Researcher: The site on our target, a gammaproteobacterial DNA repair protein, mixes greasy helical side chains with charged groups and exposed backbone carbonyls. How can a nanobody cover the greasy parts while satisfying the polar ones?

The target sequence is: MESQLTASEVFSNPTTVKQYCQLQISLERDEHFCCLFLNTRHSLISFERLFRGTVDGASVYPRVVVRRCLELNASAVIFTHNHPSGIAEPSRDDATITRRLKDALALIDVRVLDHIVVGTGGTTSMAEQGLL

The starting nanobody, numbered sequentially along its chain, is: QVQLVESGGGLVQPGGSLRLSCAASGFTEYIIAMGWYRQAPGKQRELVARFIIRKPPKYADSVKGRFTISGDNAKNTVYLQMNSLKPEDTAVYYCNAVVIYDDDYDELELYWGQGTQVTVSS

Modeller: Every structure here, and every verdict on binding, is computed rather than measured. Initially, binder I32 in CDR1 rests on target L70. In CDR2, I52 covers target I108 and D109, while R50 and K55 hydrogen-bond to target backbone. CDR3 lies against target V66, A104 and L107 and pairs acids with target R63 and R100. This design is our first reference, and each step modifies the current reference.

Researcher: What happens to binding with A33F+I52H+L110V?

Modeller: It likely goes down. Binder A33 grazed target L107, L110 rested against it, and I52 covered target I108 and D109. The variant has no reliable pose, so crowding by the phenylalanine or lost hydrophobic contact can only be guesses.

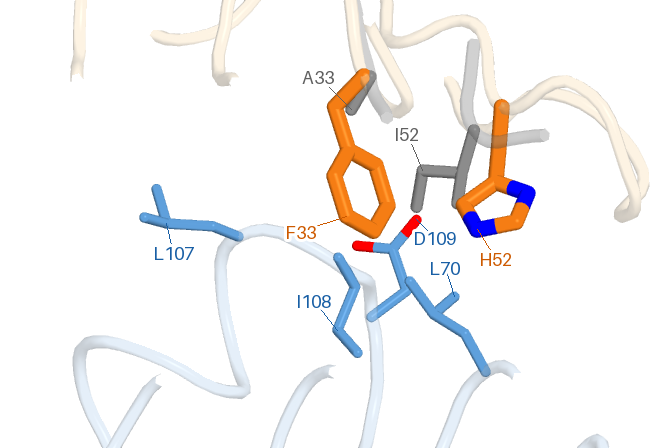
Binder I52H and A33F overlaid on the earlier pose near target L107, I108 and D109, with old side chains gray, new ones orange and target residues blue. Here and below, any dashes link polar atoms that lie close in one sampled model; the text goes by what most predictions agree on, which may be fewer bonds.

Researcher: Which direction does binding take with K55R+V98F+E107D?

Modeller: Upward, by prediction, making this the reference. Binder R55 keeps the lysine's hydrogen bond to target A74's backbone. In CDR3, F98 reaches target I108 as well as L107, plausibly covering more greasy surface than valine. Binder D107 gives up the salt bridge to target R100 and brushes R63, while binder L108 trades target V66 for P62. No single edit can claim the gain.

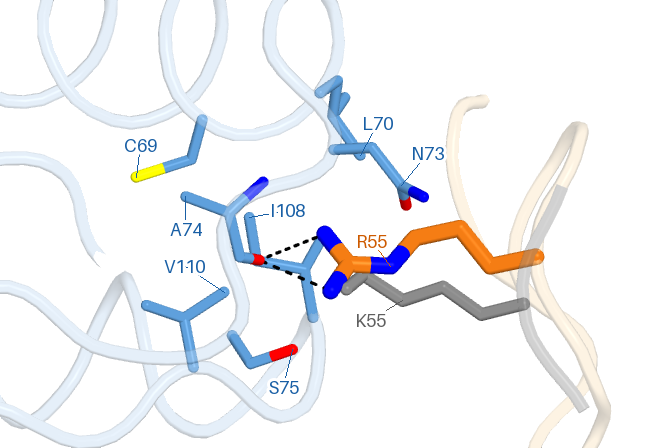
Binder K55R beside target L70, N73 and A74.

Researcher: Does A33V+D103S help or hurt?

Modeller: It is predicted to hurt. Binder V33 only skims target L107 and I108, and S103, like the aspartate, hardly meets target R63. Binder R55 gains contacts with target L70 and I108, but L110 loses target L107. That loss may matter, though the cause is unclear.

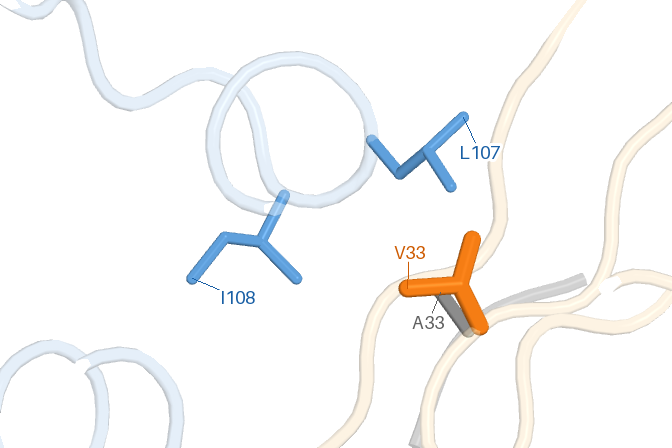
Binder A33V near target L107 and I108.

Researcher: How does affinity change with I52S+L108F?

Modeller: Predicted affinity falls sharply, and no dependable pose emerges. Binder I52 covered target I108, and binder L108 lay against target P62 and R63. Serine may leave greasy surface bare, or phenylalanine may be too bulky.

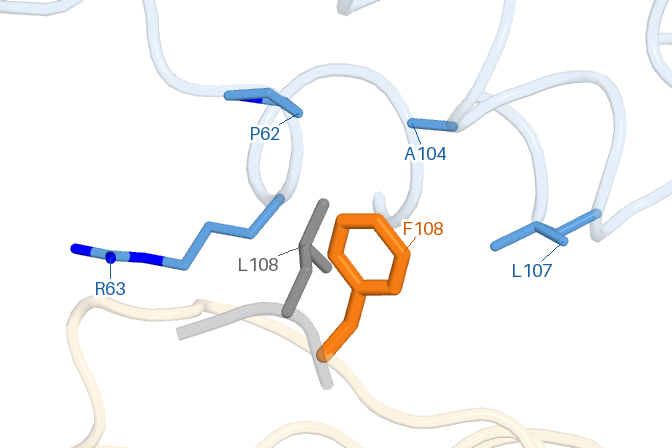
Binder L108F near target P62 and R63.

Researcher: What becomes of binding with K58F+L110F?

Modeller: It likely drops a long way. Binder K58 in CDR2 formed a salt bridge with target D109, which phenylalanine cannot do, and the other ring may fit poorly where binder L110 met target L107. The new contacts cannot be modelled with confidence.

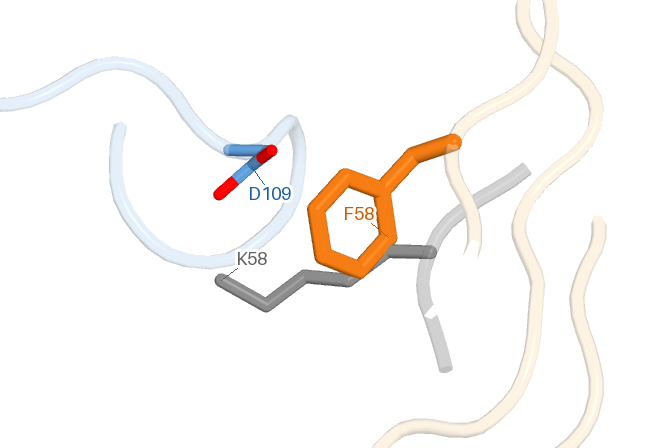
Binder K58F beside target D109.

Researcher: Which way does R55H+K58H+I100V move it?

Modeller: Steeply downward in the prediction, leaving no trustworthy pose. Histidines are shorter and mostly neutral, so they may miss target A74's backbone and D109, the partners of binder R55 and K58. Valine also trims binder I100, which sat on target R63 and V66.

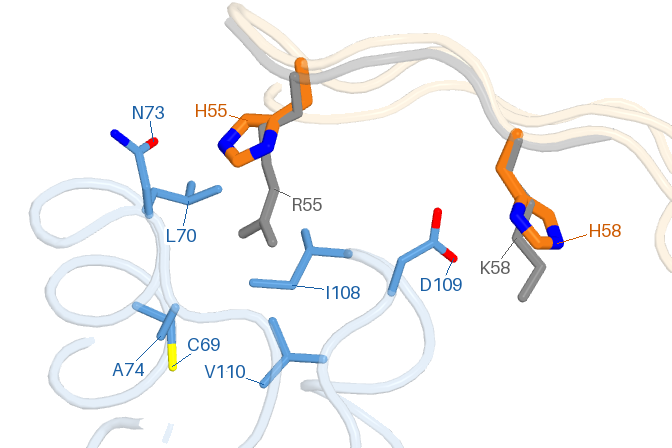
Binder R55H and K58H near target A74 and D109.

Researcher: Is F98Y+I100S a help or a hindrance?

Modeller: A large predicted hindrance, with the pose unresolved. Binder F98 covered target L107 and I108, and I100 covered target R63 and V66. Both edits bring hydroxyls into nonpolar contacts, where shedding water could be costly.

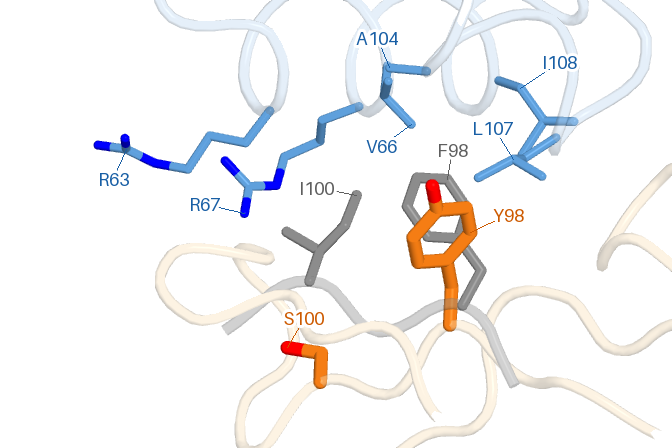
Binder F98Y and I100S overlaid on the earlier pose near target R63, V66, L107 and I108.

Researcher: Describe the affinity change for I32R+I100V+D104S.

Modeller: Predicted affinity falls. Binder R32 still leans on target L70, and S104 is as marginal to target R63 as the aspartate was. Binder V100 keeps target R63 but loses V66, and L110 slips off target L107. Thinner hydrophobic coverage is a reasonable inference.

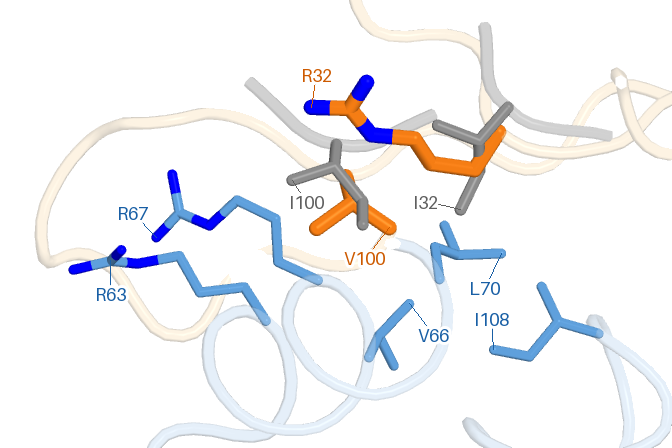
Binder I100V and I32R near target R63, V66 and L70.

Researcher: What does I32T+L110I do to binding?

Modeller: It likely weakens it. Binder I110 retains the leucine's contact with target L107, but T32 only brushes target L70 and I108, where isoleucine sat firmly on L70. That suggests the smaller, more polar threonine, though both edits could contribute.

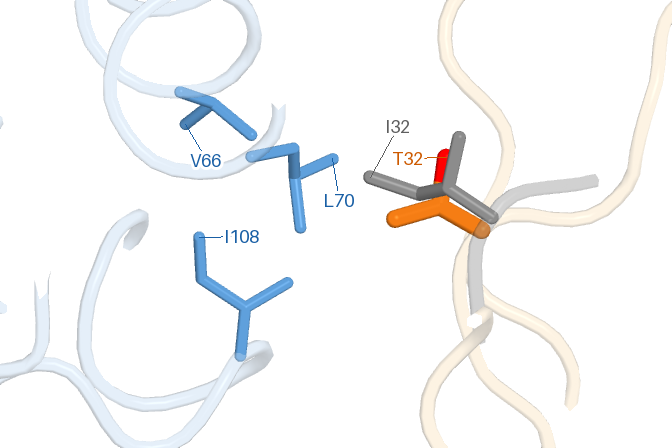
Binder I32T near target L70 and I108.

Researcher: Is the direction up or down for R55Y+D104S?

Modeller: Far down, as computed, with no convincing pose. Binder D104 only grazed target R63, whereas R55 hydrogen-bonded to target A74's backbone. A rigid tyrosine may be a poor substitute for that flexible donor, although the serine's effect is not isolated.

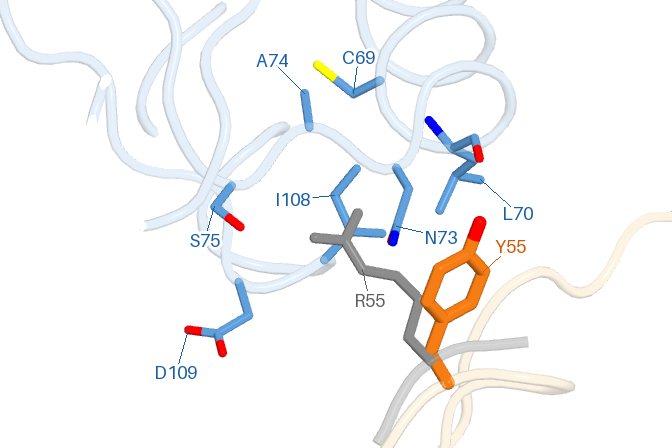
Binder R55Y overlaid on the earlier pose near target L70, N73 and A74.

Researcher: Does R50H+I52L+L108I hurt or help?

Modeller: It is expected to hurt badly. Binder R50 lay along target L107 and hydrogen-bonded to the backbone of A106 and L107, which histidine may not reach. The other edits shift the branching of side chains against target I108, P62 and R63. Without a credible pose, their shares are unknown.

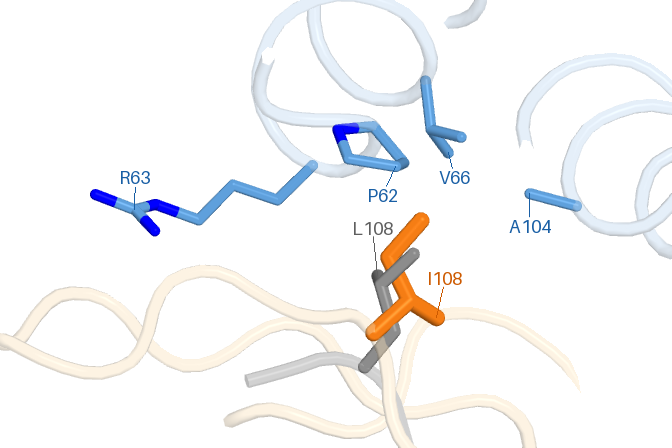
Binder L108I near target P62 and R63.

Researcher: Where does affinity go with K58R+D102A?

Modeller: Predicted affinity declines. Binder R58 preserves the salt bridge to target D109, but A102 in CDR3 loses the aspartate's bridge to target R67 and merely skims R63 and R67. The missing charge pair is the likelier cause.

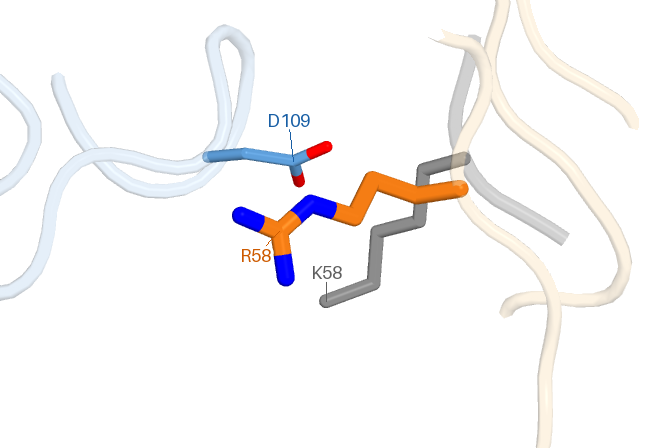
Binder K58R beside target D109.

Researcher: What happens to binding with Y30E+A33S?

Modeller: It likely goes up, and this becomes the reference. Binder position 30 has no lasting target contact before or after. Binder S33 hydrogen-bonds to target L107's backbone, which alanine's side chain cannot do, while R50 relinquishes its own bond there. A small donor may suit this spot better than the greasy residues tried, though Y30E could also contribute.

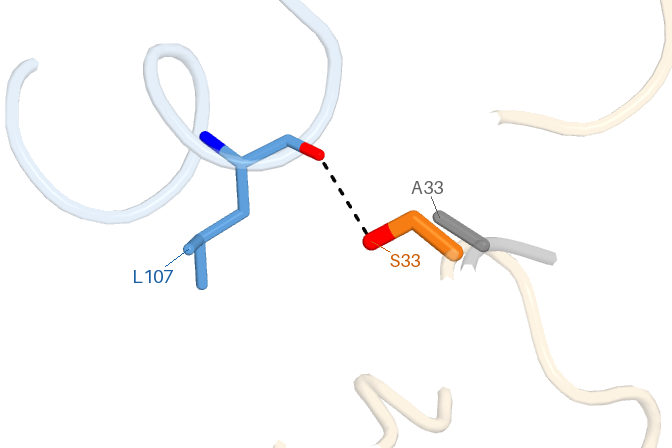
Binder A33S beside target L107.

Researcher: Which direction for Y105E+L108A?

Modeller: Upward in the prediction, so both edits join the reference. Neither tyrosine nor glutamate at binder position 105 touches the target steadily. Binder A108 just grazes target P62, where leucine pressed on P62 and R63, and F98 gains target V66. Removing bulk may let CDR3 settle differently, but the added charge could matter too.

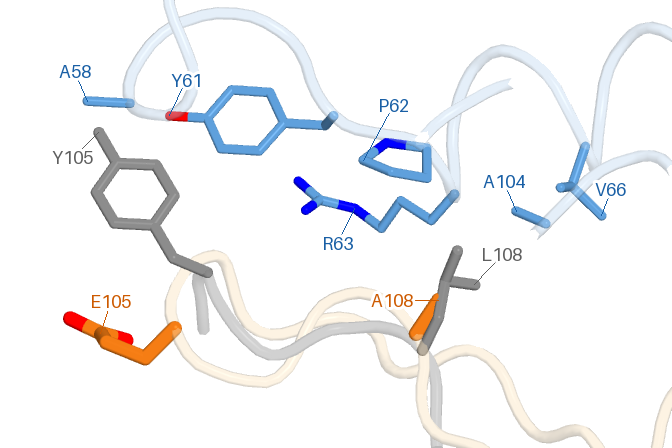
Binder L108A and Y105E near target Y61, P62, R63 and V66.

Researcher: Does I53S+D104E help or hurt?

Modeller: It likely hurts. Binder I53's faint contact with target L70 disappears. Binder D104 forms a salt bridge with target R63 in this reference, yet E104 finds no steady partner. The charge is unchanged, so the extra methylene may misplace it.

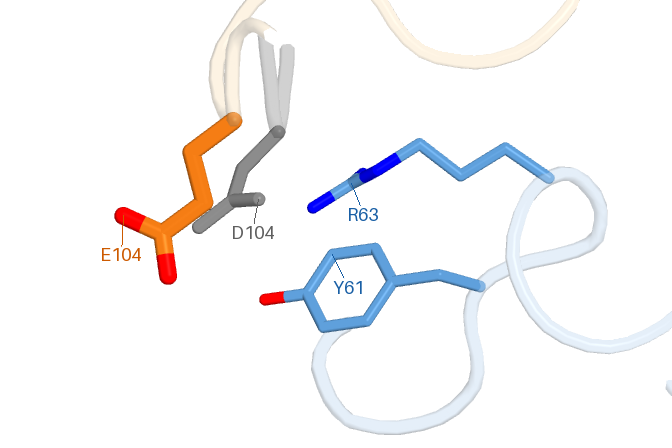
Binder D104E near target Y61 and R63.

Researcher: And the change in affinity with R50T+F98L?

Modeller: Predicted affinity plunges, and the pose becomes uncertain. Binder R50 bonded to target A106's backbone and lay on L107, while F98 spanned target V66, A104, L107 and I108. Both replacements are smaller and may lack the reach.

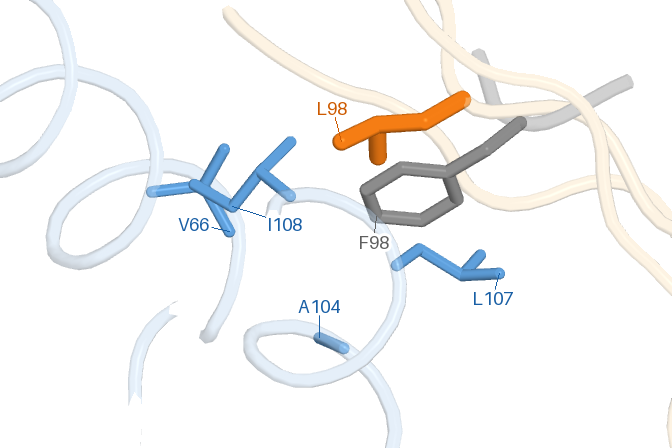
Binder F98L near target V66, A104, L107 and I108.

Researcher: Which design comes out best?

Modeller: The one carrying Y30E+A33S+K55R+V98F+Y105E+E107D+L108A. It is predicted to bind far better than the start, and its modelled interface is confident.

Its sequence is: QVQLVESGGGLVQPGGSLRLSCAASGFTEEIISMGWYRQAPGKQRELVARFIIRRPPKYADSVKGRFTISGDNAKNTVYLQMNSLKPEDTAVYYCNAFVIYDDDEDDAELYWGQGTQVTVSS

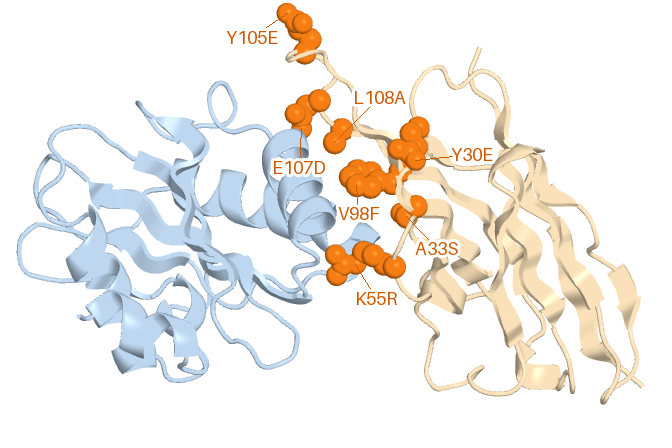
The final complex, with the target pale blue, the binder pale orange and side chains that differ from the start as orange spheres.

Researcher: So what does this target want from a binder?

Modeller: The predictions favor a hydrophobic center. Binder F98 covers target V66, A104, L107 and I108, supported by I32 on target L70, I52 on I108, I100 on R63, V66 and R67, and L110 on L107.

Around it, they favor donors to target backbone: a small serine at binder 33 for L107, and long arginines at 50 and 55 for A106 and A74. They also favor matched charges, with binder K58 facing target D109, D102 facing R67, and D104 and D107 facing R63.

They argue against shrinking the central side chains or making them polar, putting rings at binder 50, 55 or 58, adding bulk at 108, and removing or lengthening the paired aspartates. Since the edits came in groups, each single-position preference remains an inference.